The target is the SprT-like domain-containing protein from Flavobacteriales.

Target sequence (residues carry no prefix): MDQNIATYIPEAAQGQIHTLLNDKDLQITVKKDRKTRHGDYRKLKNGGHQITVNASLNPCRFLVTLLHEIAHYHAYQFYGNGIKPHGLEWKQMFQKVLVPGVSRDA

Starting antibody Fv (heavy chain H:, light chain L:, each numbered sequentially): VH: EVQLVESGGGLVQPGGSLRLSCAASGFTYNSYIMHWVRQAPGKGLEWVASIYTNVGFASYADSVKGRFTISADTSKNTAYLQMNSLRAEDTAVYYCARQQRIYDGGNLVHIVAYWGQGTLVTVSS VL: DIQMTQSPSSLSASVGDRVTITCRASQSIDDDDLAWYQQKPGKAPKLLIYSASKLQSGVPSRFSGSRSGTDFTLTISSLQPEDFATYYCQQLKSNFYLTFGQGTKVELK

In silico complex, binder last:
Amino acid sequence: MDQNIATYIPEAAQGQIHTLLNDKDLQITVKKDRKTRHGDYRKLKNGGHQITVNASLNPCRFLVTLLHEIAHYHAYQFYGNGIKPHGLEWKQMFQKVLVPGVSRDA
Amino acid sequence: EVQLVESGGGLVQPGGSLRLSCAASGFTYNSYIMHWVRQAPGKGLEWVASIYTNVGFASYADSVKGRFTISADTSKNTAYLQMNSLRAEDTAVYYCARQQRIYDGGNLVHIVAYWGQGTLVTVSS
Amino acid sequence: DIQMTQSPSSLSASVGDRVTITCRASQSIDDDDLAWYQQKPGKAPKLLIYSASKLQSGVPSRFSGSRSGTDFTLTISSLQPEDFATYYCQQLKSNFYLTFGQGTKVELK
């Protein structure tokens, strides 16, 4: 599990999350609580990617927030520039990562 | 130095099954797109199937839908093509090809630059 | 779906000739979606041009790519002996779906 996030999510989701986050250019940061948002995804200038999620969310909310941001990362990597943040491409990716089908690909 | 090596080709009767493997080395463990592309004797290149690994999106050419299944084992850095209900027209050299992301001034561009040597599948009645 | 139609299917040329191969897309496509490959007998395809006009690393500058509308062109400015091969255009739709042209065989006259 990348960056000690295992303690913030349900045990049953840890394998799926490990697979979805197994990219070396992707960094996950658990943040002290922000008032304006629970999570964030951004592309870094150095070509890397960062996801942040607030520490105080309960495990289920943490997981859903994390999957929301994971969907942004993989939508960008898969579809490329010019997609709308919550457009069809993101929705298709989010639907895919919400279903535990990734563990069946192993 | 990066390598892709296909294996699992051979002679099979119509209606039979075969599983191809594409082993990758020299690549980092990141989510990537792998393609299977085939070439019948004396013919051009034909796309067969693709997978985005770790997430598991897959797509297939119409000619193989319902018969072929692409998959990947990221722990082994290997992609697979399960071919069922084989037909004579599936006879071809099968290549695996790995898609690469290039970053150019903040723009992401995809190219398919890495190819294996191919493995021959012959379907003969 | 988008079809990629190459012309000619074959051509004969001499060393030093200027060679032009055309690939027509059935619909408008982004430059970033179009690539050109060279393939010699018994070998895997080799990427020459990506994003319609950008030269892949290690490819000689005599190769170039251009577009006019839905017509994409590969040009070899002065054909060399090692350039006798089959050439394919390739479209990468949505960074995932591949389509190849039928190929153009370049033969020694």

All structures and binding outcomes here are computed predictions, not laboratory measurements.

## Variant 1: H:F57

True or false: H:F57->A, in CDR-H2, strengthens predicted binding?

Result: False; predicted binding gets weaker. The phenylalanine lies against F78, M93 and K96, whereas alanine reaches only K96. Losing that nonpolar cover probably costs this version of the interface, so we keep the starting design.

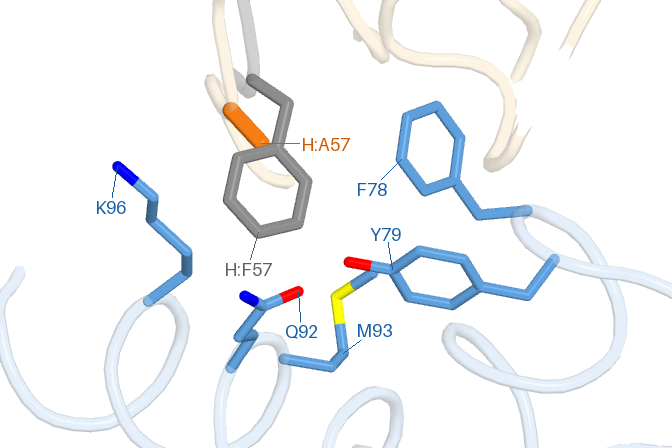
H:F57->A near F78, Y79, Q92, M93 and K96, with the old side chain gray, the new one orange and target residues blue. Each close-up shows one of several predicted models, with close polar atoms joined by dashes; a bond that most other predictions lack is treated as absent in the text.

## Variant 2: H:L108 and L:F96

How does a variant with H:L108->E in CDR-H3 and L:F96->P in CDR-L3 compare with the starting design in predicted affinity?

Result: It is predicted to bind better and becomes the best design so far. H:E108 trades leucine's contact with Y76 for hydrogen bonds to H49 and Q77, plausible partners for a carboxylate. L:P96 gives up the phenylalanine's contact with F78.

Elsewhere, H:Y52 gains Q77 and H:F57 gains Y79 and Q92, while H:V55 leaves M93 and K96 and L:N95 loses its bond to the Y79 backbone. We cannot credit either change alone.

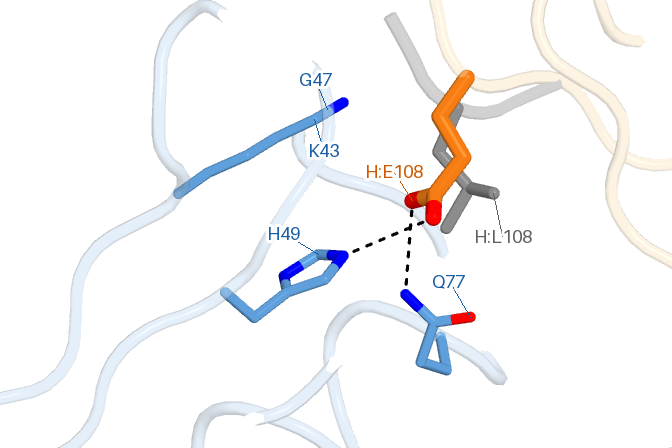
H:L108->E near K43, G47, H49 and Q77, with the old binder overlaid on the new pose.

## Variant 3: H:I33 and H:Y52

Do H:I33->F in CDR-H1 and H:Y52->H in CDR-H2 make the association less stable?

Result: Yes, it is predicted to be far less stable, and we discard both. Beforehand, H:I33 rests on F78, while H:Y52 hydrogen-bonds to H74 and sits against H74, Q77 and F78. The variant cannot be placed reliably, so its contacts are unknown. Crowding by phenylalanine or the shorter reach of histidine could be responsible.

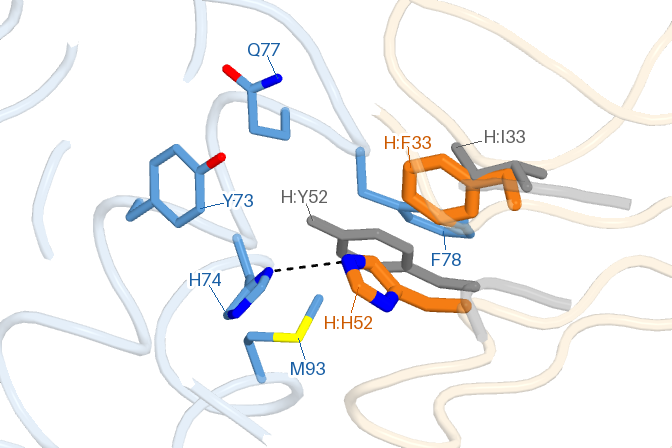
H:I33->F and H:Y52->H near Y73, H74, Q77, F78 and M93.

## Variant 4: H:R101

If H:R101->K goes into CDR-H3, is the complex more or less stable?

Result: More stable, by prediction, and we carry it forward. Lysine keeps arginine's salt bridge to D25 and hydrogen bonds to Y73 and Q77, but drops the bond to H49. H:S59 also comes against F78. The compact charged tip may fit this polar site better, though the contacts do not clearly explain the gain.

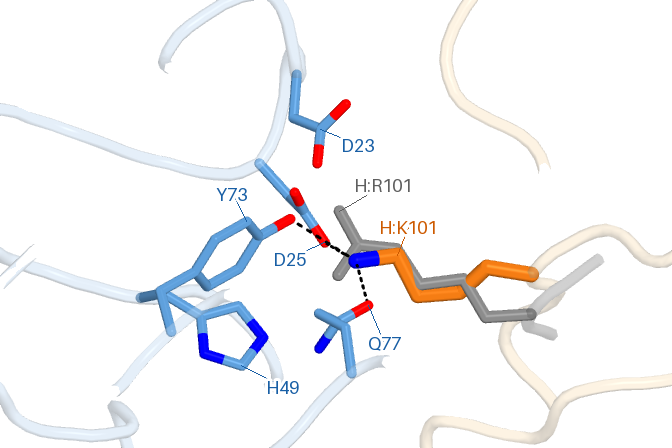
H:R101->K near D23, D25, H49, Y73 and Q77.

## Variant 5: H:F57

Which label fits H:F57->A, now made in the best design so far: beneficial, detrimental or neutral?

Result: Neutral for predicted binding, so phenylalanine stays. Alanine retains F78 but loses Y79, Q92, M93 and K96. H:Y52 now reaches M93, which may partly compensate. Compare variant 1: the cost of a change can depend on the rest of the interface.

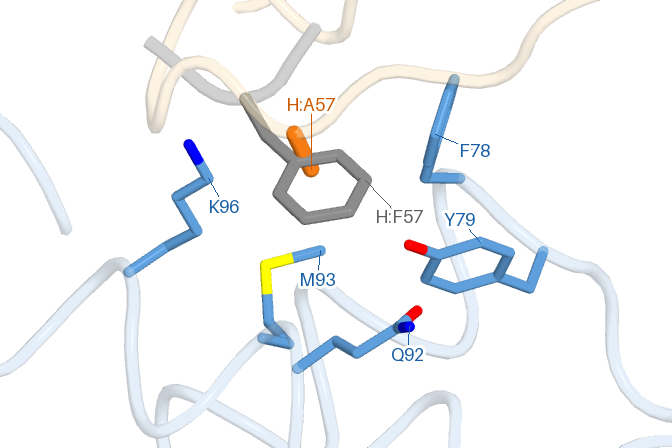
H:F57->A beside F78, Y79, Q92, M93 and K96.

## Variant 6: L:Y97

Would L:Y97->K, in CDR-L3, tighten or loosen the grip on the target?

Result: Likely neither, the prediction says, and we keep tyrosine. It touches F78 and hydrogen-bonds to that residue's backbone, while lysine finds no lasting partner. New contacts from L:N95 to Y79 and L:P96 to F78 may offset the loss.

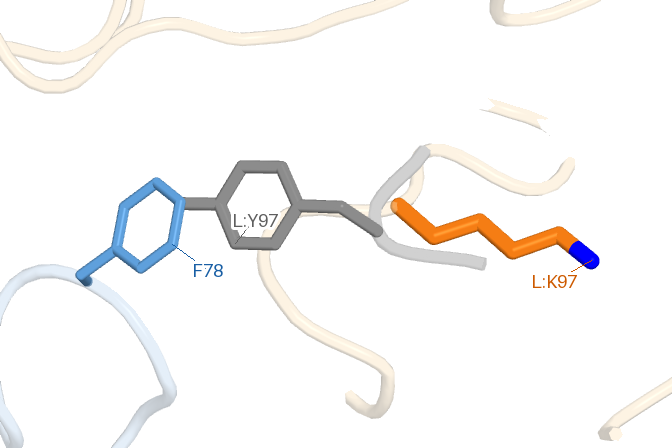
L:Y97->K beside F78.

## Variant 7: H:K101

True or false: H:K101->H, in CDR-H3, strengthens predicted binding?

Result: False; predicted binding weakens, so lysine stays. Histidine only grazes Q77, giving up the D25 salt bridge and the bonds to Y73 and Q77. Shorter and mostly uncharged, it probably lacks the reach and charge that lysine and arginine share.

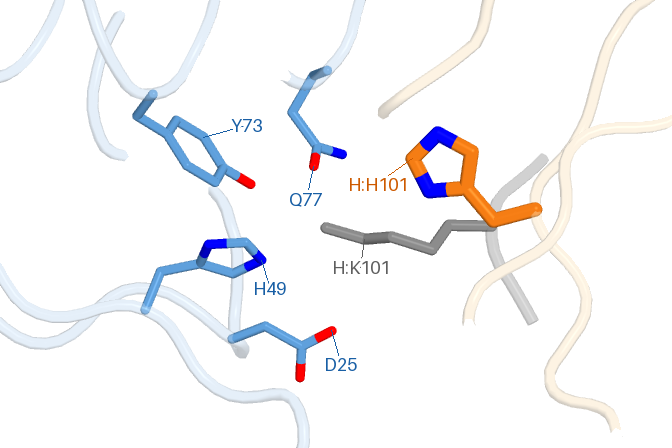
H:K101->H near D25, H49, Y73 and Q77.

## Variant 8: H:V55

How does H:V55->L, in CDR-H2, compare with the best design so far?

Result: It falls short in predicted affinity, and we keep valine. Valine touches H74, and leucine adds L20 and M93. However, H:S59 loses F78, while H:H110 and L:K93 lose contacts with Q77. The extra bulk may shift the binder, gaining local packing at a cost elsewhere.

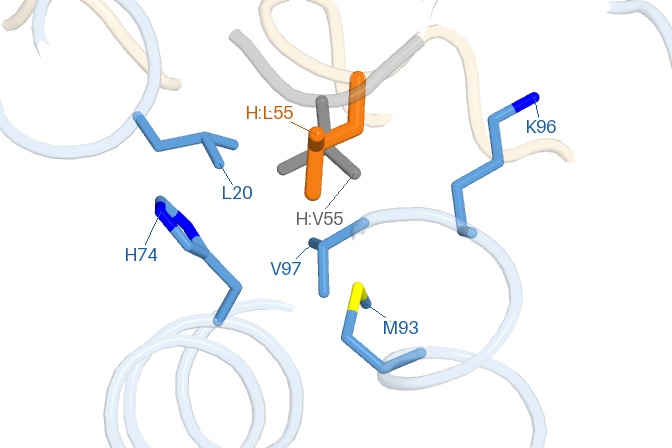
H:V55->L near L20, H74, M93, K96 and V97.

## Variant 9: H:S31 and H:E108

Do H:S31->Y in CDR-H1 and H:E108->H in CDR-H3 destabilize the association?

Result: Yes, the modelled association is less stable, and neither is kept. At H:31, a hydrogen bond to D23 gives way to bonding and packing with N22. H:H108 rests on D25 and bonds to the G47 backbone, removing a negative charge near D25 but abandoning H49 and Q77. Those lost bonds may matter, although we cannot separate the two changes.

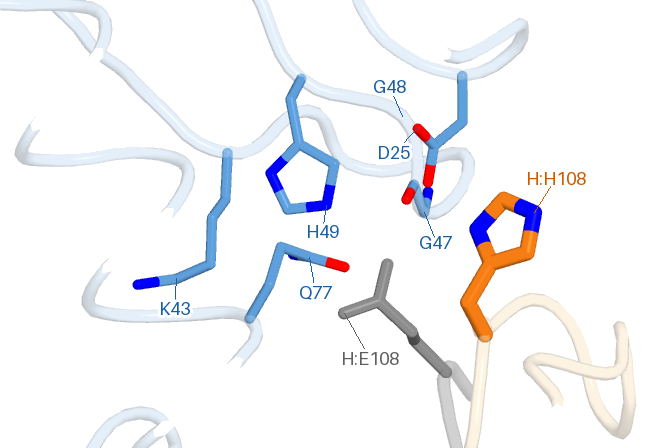
H:E108->H near D25, K43, G47, G48, H49 and Q77.

## Variant 10: H:Y29

With H:Y29->F in CDR-H1, is the complex more or less stable?

Result: About equally stable in the prediction, so tyrosine remains. It leans on K24, whereas phenylalanine, lacking the hydroxyl, makes no persistent target contact. The K24 contact therefore seems to contribute little.

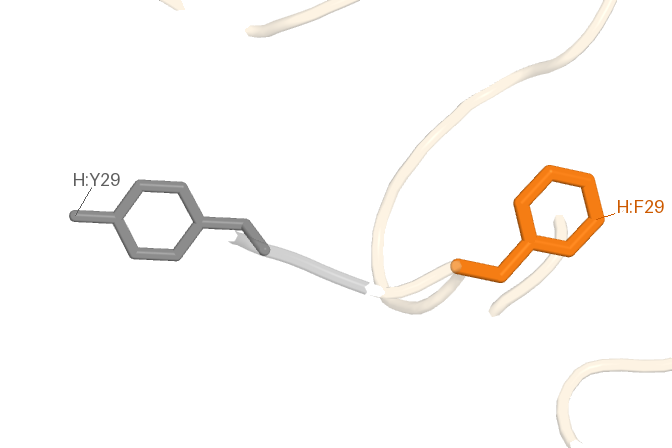
H:Y29->F with the old binder overlaid on the new pose and no target residue near enough to draw.

## Variant 11: H:G56

Is H:G56->V, in CDR-H2, beneficial, detrimental or neutral?

Result: Neutral for computed binding, and glycine stays. Its backbone hydrogen-bonds to K96, while valine merely brushes K96 and R104. H:S59 also leaves F78. Both lost contacts appear dispensable here.

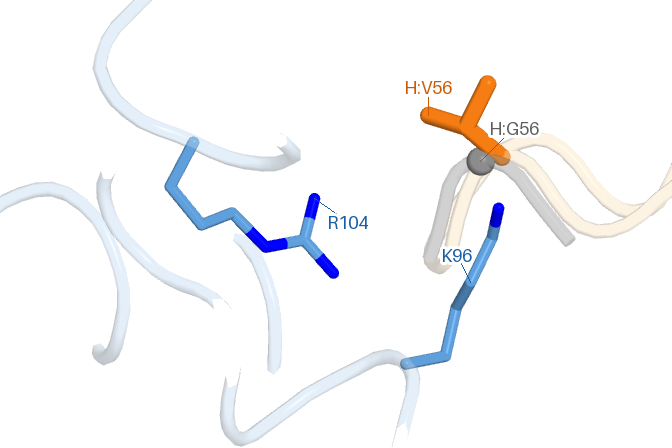
H:G56->V near K96 and R104.

## Variant 12: H:F57 and H:E108

Would H:F57->L in CDR-H2, together with H:E108->Q in CDR-H3, tighten or loosen the grip?

Result: The predicted grip is about the same, so we adopt neither. Leucine still covers F78, Y79 and M93, though not Q92 or K96. Glutamine keeps the bonds to H49 and Q77, touches Y76 and removes the like charge near D25. Hydrogen bonding may thus matter more than charge at H:108, unless the two changes mask each other.

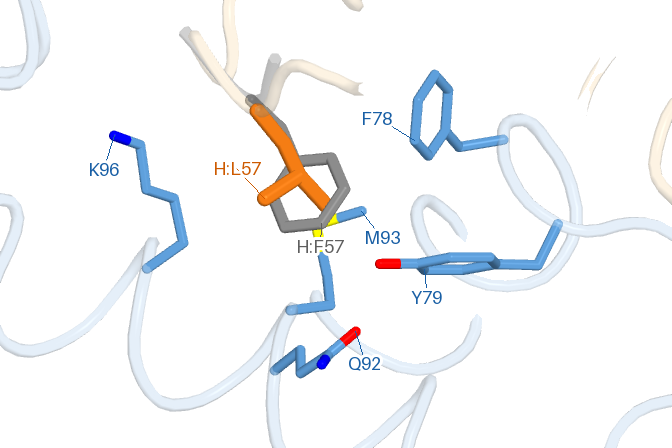
H:F57->L near F78, Y79, Q92, M93 and K96.

## Variant 13: H:Y103

True or false: H:Y103->Q, in CDR-H3, strengthens predicted binding?

Result: False; predicted binding is essentially unchanged, and tyrosine stays. Its hydrogen bond to D25 disappears, and glutamine only skims G47. That bond may be expendable because H:K101 already engages D25.

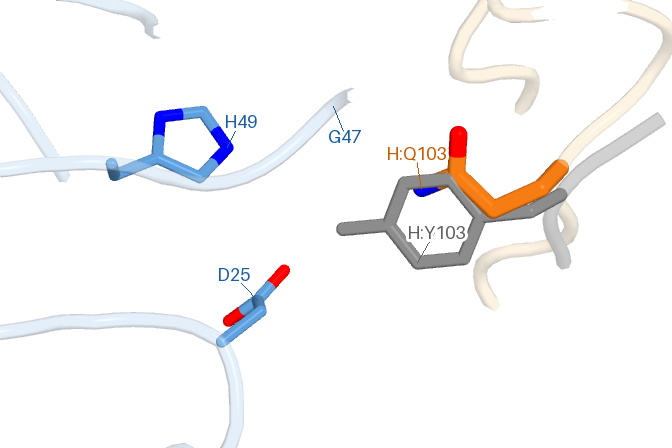
H:Y103->Q near D25, G47 and H49.

## Variant 14: H:N54 and H:A58

How does a variant with H:N54->K and H:A58->T, both in CDR-H2, compare with the best design so far?

Result: It comes out ahead in predicted affinity, and we keep both. Asparagine makes only glancing contact with T19, L20, N22 and D23. The longer lysine hydrogen-bonds to the backbones of T19 and N22 and lies against L20 and H74. Its amine suits backbone carbonyls, and its hydrocarbon stem offers packing. Neither residue at H:58 holds a target contact, but an indirect contribution from threonine remains possible.

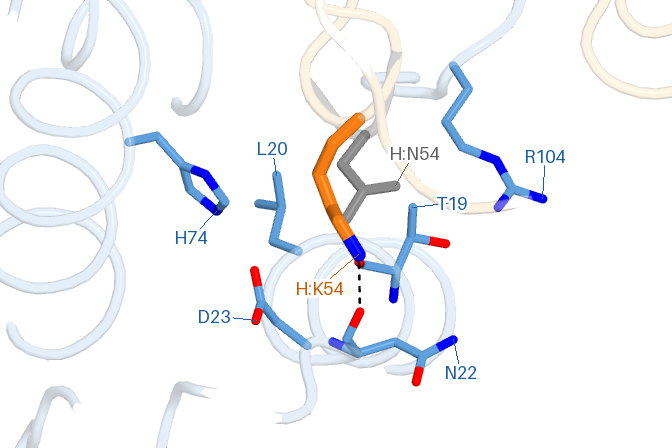
H:N54->K near T19, L20, N22, D23, H74 and R104.

## Variant 15: H:I33 and H:F57

Do H:I33->V in CDR-H1 and H:F57->A in CDR-H2 make the association less stable?

Result: No, predicted stability is about the same, and neither is adopted. Valine still meets F78. Alanine keeps F78 and M93 but loses Y79, Q92 and K96, and H:G56 loses its bond to K96. New packing of H:Y52 with M93 and H:V55 with V97 may make up the difference.

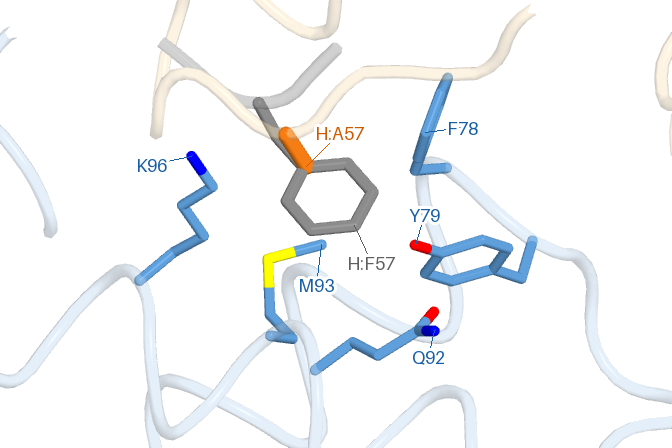
H:F57->A among F78, Y79, Q92, M93 and K96.

## The resulting design

The best design overall carries H:N54->K, H:A58->T, H:R101->K, H:L108->E and L:F96->P. It is predicted to bind far better than the start, with a confidently modelled interface.

Final sequence: VH: EVQLVESGGGLVQPGGSLRLSCAASGFTYNSYIMHWVRQAPGKGLEWVASIYTKVGFTSYADSVKGRFTISADTSKNTAYLQMNSLRAEDTAVYYCARQQKIYDGGNEVHIVAYWGQGTLVTVSS VL: DIQMTQSPSSLSASVGDRVTITCRASQSIDDDDLAWYQQKPGKAPKLLIYSASKLQSGVPSRFSGSRSGTDFTLTISSLQPEDFATYYCQQLKSNPYLTFGQGTKVELK

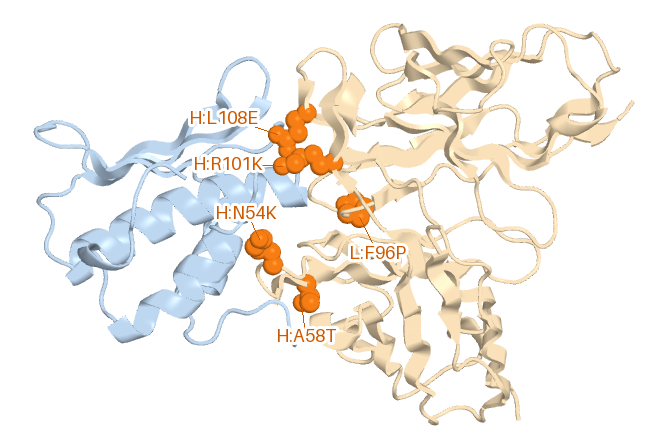
The final complex, with the target pale blue, the binder pale orange and side chains that differ from the start as orange spheres.

## What does this target want from a binder?

The predictions favor nonpolar and aromatic cover around F78 and H74, supplied by H:I33, H:Y52, H:V55, H:F57 and L:Y97. Within that group, L:Y97 is replaceable, and H:57 tolerates smaller residues in the improved designs, though alanine hurts in the starting one.

At the polar patch of D25, H49, Y73 and Q77, they favor a long positive side chain at H:101, lysine over arginine, and a hydrogen-bonding glutamate, or possibly glutamine, at H:108. They also favor lysine at H:54, reaching the backbones of T19 and N22. The gains with H:E108 and H:K54 are seen only alongside L:P96 and H:T58, respectively.

They disfavor histidine at H:101, leucine at H:55, H:S31->Y paired with H:E108->H, and above all H:I33->F paired with H:Y52->H.